# Tuning a nanobody against a bacteriocin immunity protein

The starting design is a 126-residue nanobody (VHH) set against a largely helical site on a bacteriocin immunity protein from Secundilactobacillus kimchicus. Every structure and binding outcome here is predicted by computer rather than measured.

Target sequence, possibly one domain of the protein: MEVTKEQLNQLVDKAVEEKLSAMVDKPKRPREWTKLSQEIENHLSHFGNPDAYQLKNSINTILRIKLHVRNVYQINSSNINEARKIVQGLLNTI

Starting nanobody: QVQLQESGGGLVAAGGSLRLSCAASGNTSGLFEMGWYRQAPGKERELVASIRSYGYANYADSVKGRFTISRDNAKNTVYLAMASLKPEDTAVYYCAAVDEDYDDYDDYGYPNFEYWGQGTQVTVSS

A model of the two together, with the target as the first chain:
Amino acid sequence: MEVTKEQLNQLVDKAVEEKLSAMVDKPKRPREWTKLSQEIENHLSHFGNPDAYQLKNSINTILRIKLHVRNVYQINSSNINEARKIVQGLLNTI
Amino acid sequence: QVQLQESGGGLVAAGGSLRLSCAASGNTSGLFEMGWYRQAPGKERELVASIRSYGYANYADSVKGRFTISRDNAKNTVYLAMASLKPEDTAVYYCAAVDEDYDDYDDYGYPNFEYWGQGTQVTVSS
């Protein structure tokens, strides 16, 4: 199977855009994610350090992987319902 | 992007008190932890105190019982109330913060702080 020059250019352009996005500051925090993140942090408030840090990082990592986002600031109205289901499941086990 | 601005430093006699303030501006709603580090001449920068957005606080052993950290999330401001000051507390005090979506941490799972202020000098005379 051969990749056309146009297909290769599109892949390269996409990869460059993704790399550049990862190198800039995070976008403005979405309102929907702000509410969910506050709920997470409140649940974590009875954990001491470093457990709270490790739990927050783990929850964020699982969210990024399962929602196919690069950072949690990409959790917004389009995917917040799915994010809430994931978080509810995680918080029930900790 | 987050900018941190310290205030409240100065010269104080041993046994005295100071209150440091640090105002955060910019994209601040996701700041998970804010705190204070200090650096004396010829020494490494060390954590003084830090506080999570929901009130859990950490203190260096050398300041426990004398310093109190507090945070006003509505104003995006963290405070360090310093009492019973000693000449050994003389240092530049730096405000620091880290975003909730951090990806840089030490071997113990603590986040490495990513935002830093310019510092404010605290000098305690004997």
């Amino acid at each position: 199977m051969e990749v056309t020059k146009e297909q290769l250019n599109q892949l390269v352009d996409k990869a460059v855009e993704e790399k550049l996005s990862a190198m800039v500051d995070k976008p403005k925090r979405p309102r929907e994610w702000t509410k969910l993140s506050q709920e997470i942090e409140n649940h974590l408030s009875h954990f001491g350090n470093p457990d709270a840090y490790q739990l927050k990082n783990s929850i964020n990592t699982i969210l990024r992987i399962k929602l196919h986002v690069r950072n949690v600031y990409q959790i917004n109205s389009s995917n917040i319902n799915e994010a809430r289901k994931i978080v509810q499941g995680l918080l029930n086990t900790i | 992007q987050v900018q941190l601005q310290e205030s409240g430093g100065g010269l104080v006699a041993a046994g005295g008190s100071l209150r440091l303030s640090c105002a955060a501006s910019g994209n601040t709603s996701g700041l998970f932890e804010m705190g204070w580090y200090r650096q004396a001449p010829g020494k490494e920068r060390e954590l003084v105190a830090s506080i999570r957005s929901y009130g859990y606080a950490n203190y260096a052993d050398s300041v426990k019982g004398r310093f109190t950290i507090s945070r006003d999330n509505a104003k995006n401001t963290v405070y360090l109330a310093m009492a019973s000051l000693k000449p050994e507390d003389t240092a530049v005090y730096y405000c620091a913060a880290v975003d909730e979506d951090y990806d840089d941490y030490d071997d113990y799972g603590y986040p490495n702080f990513e935002y830093w202020g310019q510092g404010t000098q605290v000098t305690v005379s004997s």

Residues are numbered sequentially along each chain, not by an antibody scheme.

All three binder loops reach the target. In CDR1, Ser29 meets the target's Arg29, while Phe32 and Glu33 rest against the target's Tyr53. CDR2 lies along the target from Gln38 to Tyr53. CDR3 brings an acidic run, Asp99, Glu100 and Asp101, toward a region containing the target's Lys26, Arg29, Lys56 and Arg64.

Each design below adds a mutation to the working design, meaning the best so far, and is compared with it.

## 1. Y54K

Bottom line on Y54K: poorer predicted binding. The binder's Tyr54, in CDR2, packs against the target's Gln38 and Glu41 and hydrogen-bonds to the Gln38 backbone. Lysine could in principle pair with Glu41, but the mutant has no reliable pose. A flexible, charged chain may be a poor substitute for a flat ring on this helix. The starting design remains the working design.

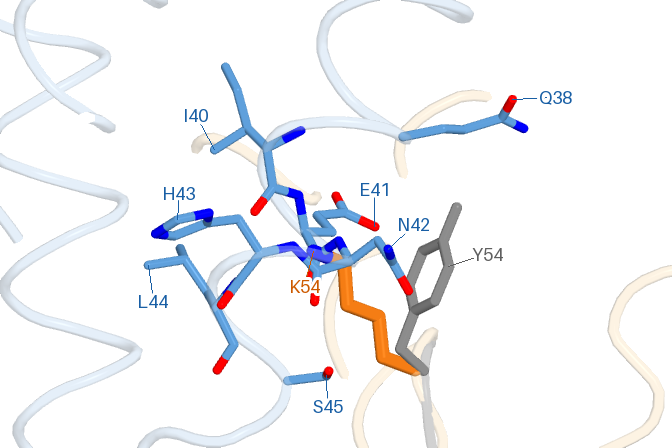
Y54K overlaid on the earlier pose near target Gln38, Glu41 and Asn42, with the old side chain gray, the new one orange and target residues blue. These views use one predicted model apiece and draw its polar contacts as dashes; the description keeps to bonds found in a majority of the models.

## 2. D101S

When D101S is modeled, the complex is destabilized. Asp101 in CDR3 forms a salt bridge with the target's Arg64, packs against Asn71 and Val72, and has hydrogen bonds with Lys26 and the Val72 backbone. The serine mutant cannot be placed with confidence. Serine is small and neutral, so losing the charge pair is a plausible cause, and the mutation is dropped.

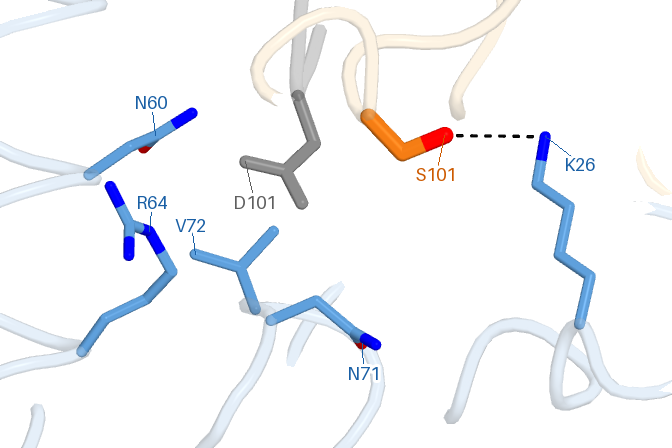
D101S with target Lys26, Arg64, Asn71 and Val72.

## 3. E100L

E100L, compared with the working design, is predicted to reduce affinity. Glu100 in CDR3 forms salt bridges with the target's Arg29 and Lys56, hydrogen-bonds to Trp33 and Ser37, and packs against Trp33, Val72 and Tyr73. Leucine would remove a like-charge approach to the target's Glu41, but its side chain can make neither salt bridges nor hydrogen bonds. No dependable pose emerges, suggesting that hydrophobic bulk is not enough here. Glu100 stays.

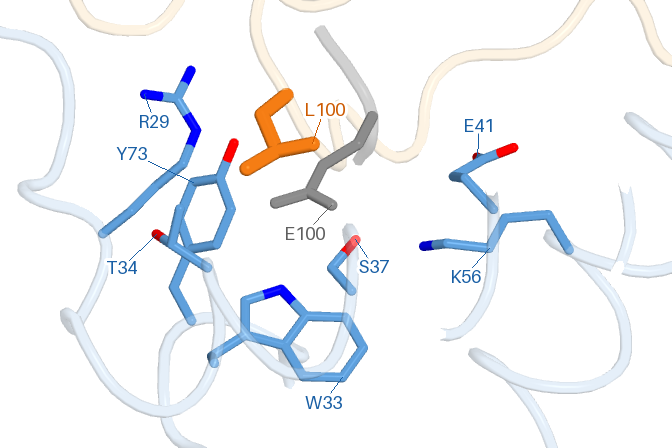
E100L among target Arg29, Trp33, Ser37, Lys56 and Tyr73.

## 4. D99L

With D99L present, the binder's hold on the target is expected to loosen. Asp99 in CDR3 hydrogen-bonds to the target's Tyr73. Leucine has no polar group to continue that bond, which may be why the mutant's placement is uncertain. The working design keeps aspartate.

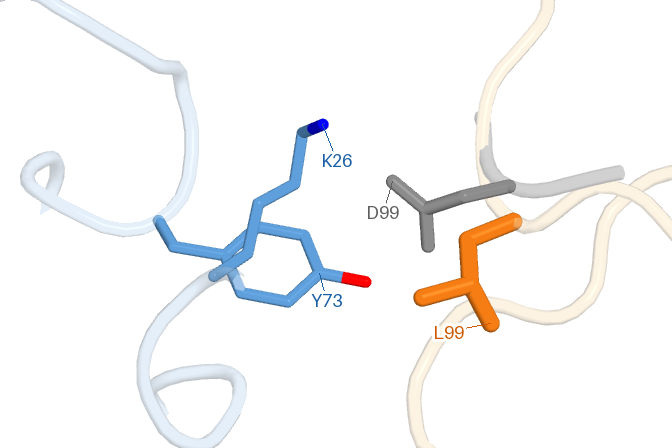
D99L superimposed on the earlier pose beside target Lys26 and Tyr73.

## 5. G109M

As for G109M, the binder ends up binding worse in the model. Gly109 in CDR3 only grazes the target's Tyr53 and Gln54, and the methionine mutant yields no trustworthy pose. These slight contacts do not explain the loss. The loop may need glycine's flexibility or small size, and the mutation is set aside.

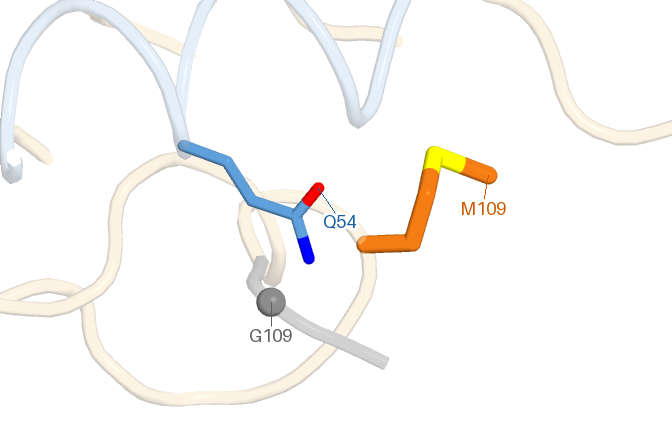
G109M laid onto the earlier pose next to target Gln54.

## 6. E100S

The verdict on E100S is poorer predicted binding. Serine, unlike leucine, can hydrogen-bond, but it lacks the charge and reach that connect the binder's Glu100 to the target's Arg29, Lys56, Trp33 and Ser37. Again no pose is convincing. Polarity alone appears insufficient, so glutamate is retained.

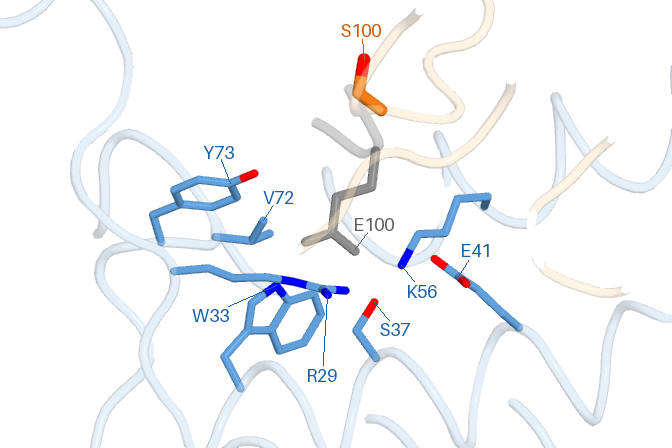
E100S overlaid on the earlier pose among target Arg29, Trp33, Ser37 and Lys56.

## 7. D99Y

Modeling D99Y destabilizes the complex. Tyrosine has a hydroxyl that might replace the bond from the binder's Asp99 to the target's Tyr73, but it sits at the end of a bulky, neutral ring. The mutant finds no reliable placement. Together with leucine, this suggests that the position favors something small and acidic. The working design is unchanged.

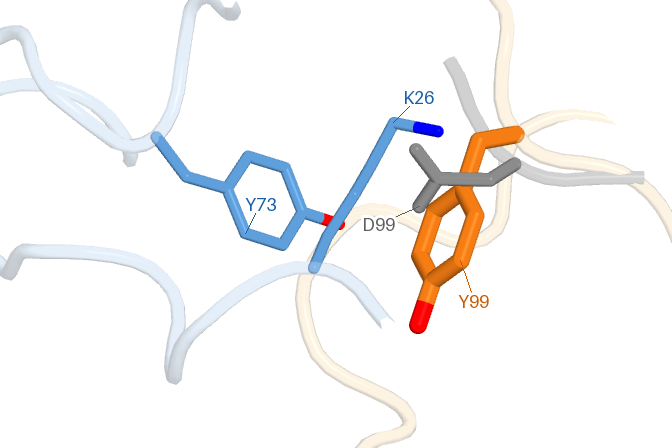
D99Y superimposed on the earlier pose near target Lys26 and Tyr73.

## 8. N58R

N58R is predicted to enhance affinity relative to the working design. Asn58, in CDR2, hydrogen-bonds to the target's Asn49 and Tyr53. Arginine keeps only the Tyr53 bond, so its own contacts do not account for the gain.

The rest of the interface shifts, however. The binder's Tyr102 and the backbone of Gly109 gain hydrogen bonds to the target's Asn57, and the binder's Tyr108 packs against the target's Pro50. In exchange, the binder's Tyr56 leaves the target's Gly48, and Tyr102 loses its bond to the Tyr53 backbone. The benefit may come from a better seating of CDR3. N58R joins the working design.

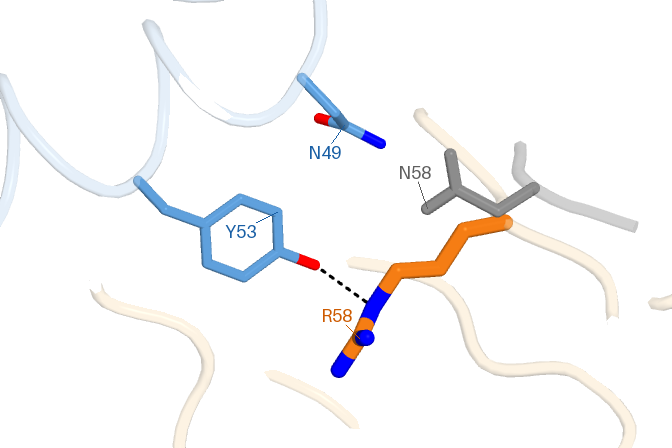
N58R beside target Asn49 and Tyr53.

## 9. E100D

Once E100D is introduced, the binder's hold is expected to loosen sharply. In the working design, Glu100 pairs with the target's Arg29, hydrogen-bonds to Trp33 and Ser37, and packs against Trp33, Val72 and Tyr73. Aspartate preserves the charge but is one methylene shorter, and this mutant has no dependable pose. Length seems to matter as well as charge, and Glu100 stays.

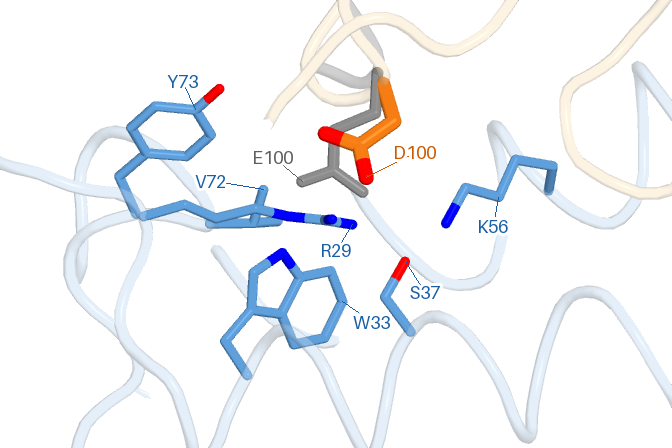
E100D laid onto the earlier pose among target Arg29, Trp33, Ser37 and Tyr73.

## 10. Y54K

As for Y54K alongside Arg58, the binder is predicted to bind far worse. Its Tyr54 here hydrogen-bonds to the target's Gln38 and packs against Gln38 and Glu41. With lysine, the complex again cannot be modeled confidently. The nearby arginine evidently does not make the ring dispensable, so tyrosine is kept.

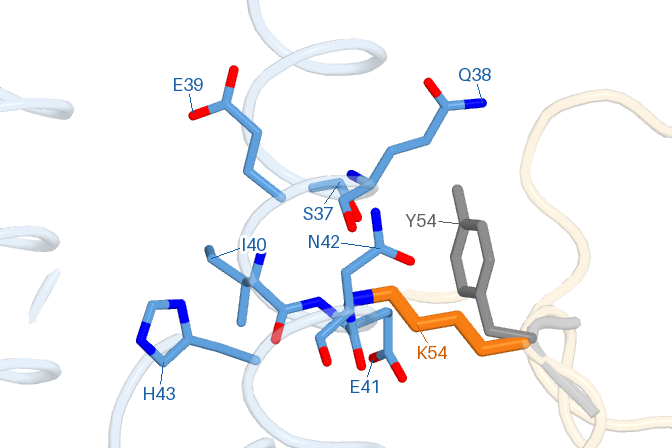
Y54K overlaid on the earlier pose near target Gln38, Glu41 and Asn42.

## 11. S29D

Bottom line on S29D: greatly improved predicted binding. The binder's Ser29, in CDR1, holds the target's Arg29 through a backbone hydrogen bond. Aspartate keeps that bond and adds both packing and a salt bridge with the same arginine. Elsewhere, the binder's Asp101 gains a hydrogen bond to the backbone of the target's Val72, while Glu100 stops packing against that valine.

The likely lesson is that a residue already held beside a charged partner by its backbone is a good place for the opposite charge. The working design now carries S29D+N58R.

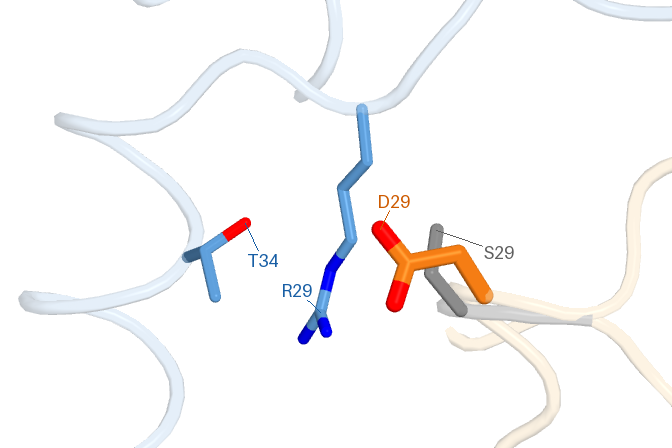
The binder's S29D with target Arg29 and Thr34.

## 12. Y54K

When Y54K is modeled on top of S29D+N58R, the complex is strongly destabilized. The binder's Tyr54 now packs against the target's Gln38 and Glu41 without any hydrogen bond, yet replacing it still leaves no credible pose. This points to ring packing as its main contribution. Tyr54 remains.

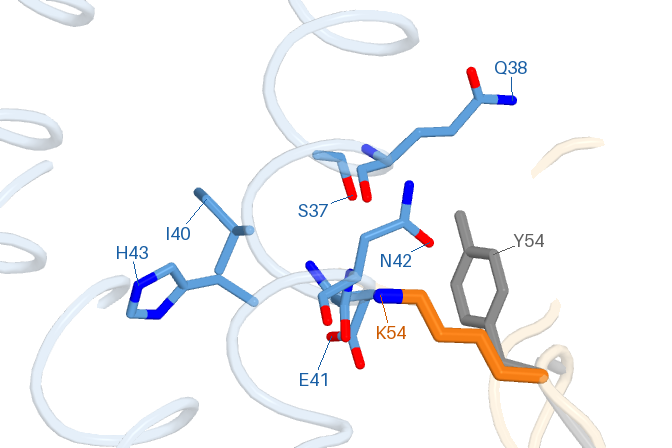
Y54K superimposed on the earlier pose beside target Ser37, Gln38 and Glu41.

## 13. D99W

D99W, set against the working design, is predicted to cut affinity steeply. The binder's Asp99 now has a salt bridge with the target's Lys26 as well as its hydrogen bond to Tyr73. Tryptophan removes the charge and adds a large ring, and the resulting placement is unreliable. Like leucine and tyrosine, it probably suits this polar spot less well than a compact acid. It is not carried forward.

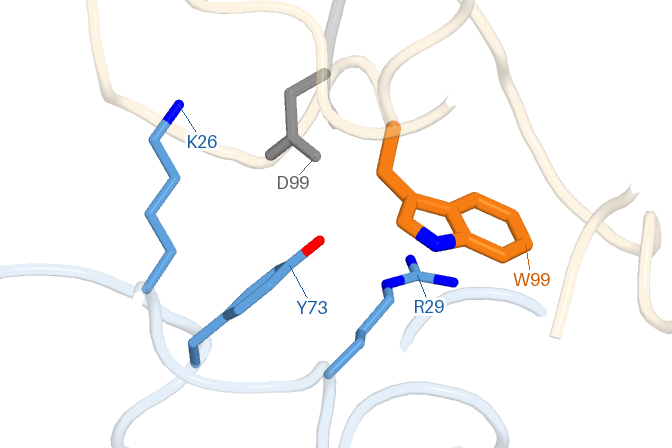
D99W near target Lys26, Arg29 and Tyr73.

## 14. Y102N

With Y102N in place, the binder's predicted hold loosens. Tyr102 in CDR3 packs against the target's Lys56 and Asn57 and hydrogen-bonds to Asn57, whereas the shorter asparagine only brushes Asn57. The binder's Phe32 and Glu100 also lose contacts with Lys56, and its Tyr108 loses a backbone bond to the target's Gln54.

New packing by the binder's Glu100 on Val72 and Tyr105 on Tyr53 apparently does not compensate. The ring seems to support its neighbors as well as making its own contacts, and it is retained.

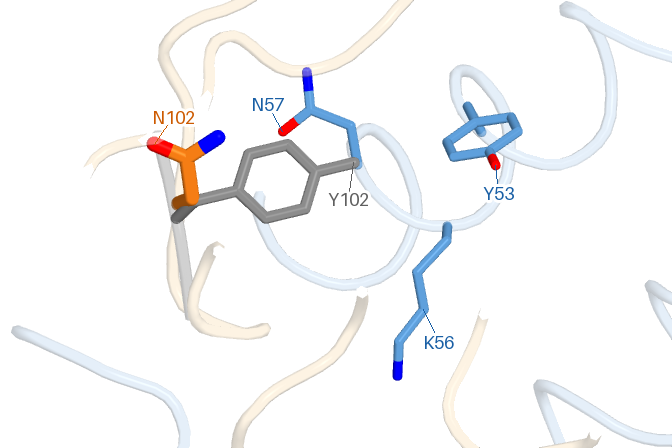
Y102N with target Tyr53, Lys56 and Asn57.

## 15. E100D

As for E100D in the S29D+N58R background, the binder ends up binding far worse in the model. This time there is a pose to inspect. Asp100 keeps the salt bridge with the target's Arg29 and the hydrogen bonds to Trp33 and Ser37, and adds one to Tyr73. It loses glutamate's packing against Trp33 and Tyr73.

Nearby, the binder's Asp101 loses its salt bridge to Arg64, Asp99 its bond to Tyr73, and Asp29 its packing on the target's Arg29. Gains elsewhere include a salt bridge from the binder's Glu114 to the target's Lys26. A reasonable inference is that the shorter acid reaches its partners only at the expense of packing and of neighboring contacts. Glutamate stays.

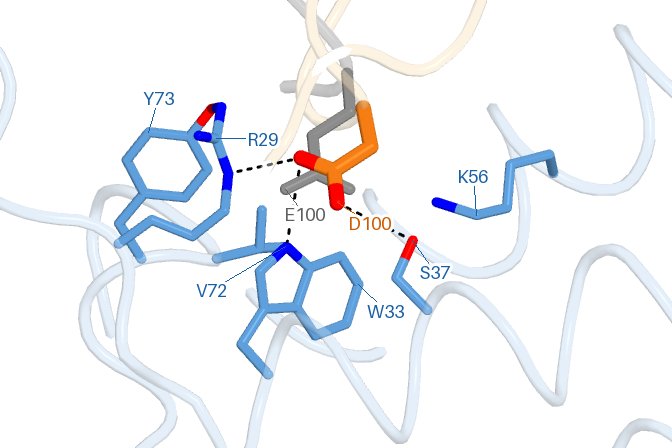
E100D among target Arg29, Trp33, Ser37, Lys56 and Tyr73.

## 16. F32Q

The verdict on F32Q is much poorer predicted binding. Phe32 in CDR1 packs against the target's Glu41, Tyr53 and Lys56. Glutamine makes only glancing contact with Glu41 and Lys56 and no longer packs on Tyr53. The binder's Asp29 also loses its salt bridge, and Tyr102 its packing on Lys56.

Salt bridges do form from the binder's Arg52 to Glu41 and from Glu100 to Lys56, but they appear not to replace the ring. Charged side chains have hydrocarbon stems, which can make an aromatic a good neighbor for them. Phe32 is kept.

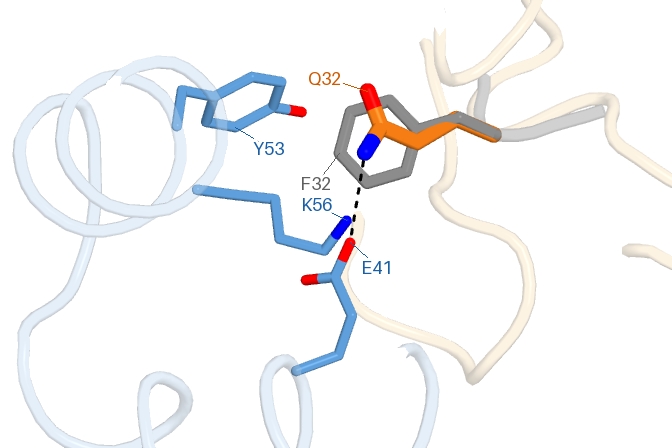
F32Q beside target Glu41, Tyr53 and Lys56.

## 17. R58N

When R58N is modeled, restoring the original CDR2 residue while keeping Asp29, the complex is strongly destabilized. The binder's Arg58 hydrogen-bonds to the target's Tyr53, while asparagine bonds to Asn49 instead. CDR3 contacts shift too: Asp101 loses its bond to the Val72 backbone, and Tyr102 trades packing on Lys56 for a bond to the Tyr53 backbone. Glu100 swaps a backbone bond to Lys56 for a salt bridge.

These exchanges do not clearly explain the size of the loss, but they fit an indirect effect on how CDR3 sits. Arg58 stays.

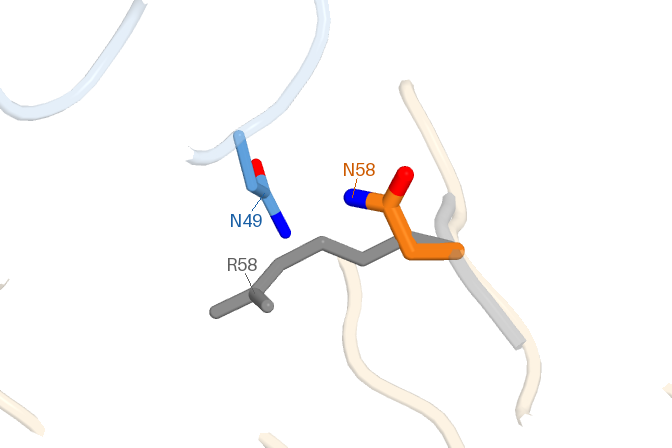
R58N near target Asn49, with the old binder laid onto the new pose.

## The resulting design

The best design overall is S29D+N58R, from design 11. It is predicted to bind far better than the starting nanobody, although its modeled interface is only moderately confident.

Final sequence: QVQLQESGGGLVAAGGSLRLSCAASGNTDGLFEMGWYRQAPGKERELVASIRSYGYARYADSVKGRFTISRDNAKNTVYLAMASLKPEDTAVYYCAAVDEDYDDYDDYGYPNFEYWGQGTQVTVSS

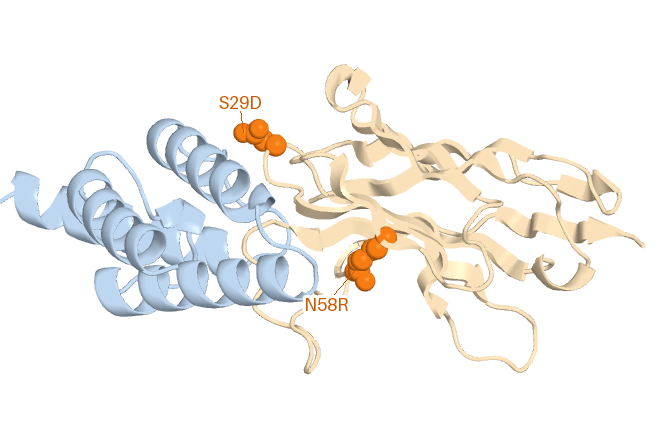
The whole final complex, with the target pale blue, the binder pale orange and the S29D+N58R side chains as orange spheres.

## What this target wants from a binder

The predictions favor acidic side chains facing the target's basic residues. The binder's Asp29 and Glu100 both pair with the target's Arg29, Asp99 pairs with Lys26, and Asp101 pairs with Arg64. Position 100 favors glutamate in particular, probably because its length allows polar bonds and packing on Trp33 and Tyr73 together.

They also favor aromatic rings against the target's helices: Phe32 on Glu41, Tyr53 and Lys56, Tyr54 on Gln38 and Glu41, and Tyr102 on Lys56 and Asn57. Arginine is preferred to asparagine at binder position 58, and glycine to methionine at 109. The binder's Glu33, Arg52, Tyr110 and Pro111 also pack on the target's Tyr53, though their importance is untested.

The modeled results argue against neutralizing the CDR3 acids, putting bulky residues at 99, shortening Glu100, or replacing the rings at 32, 54 and 102 with flexible or smaller polar side chains, even where a charged partner lies close by.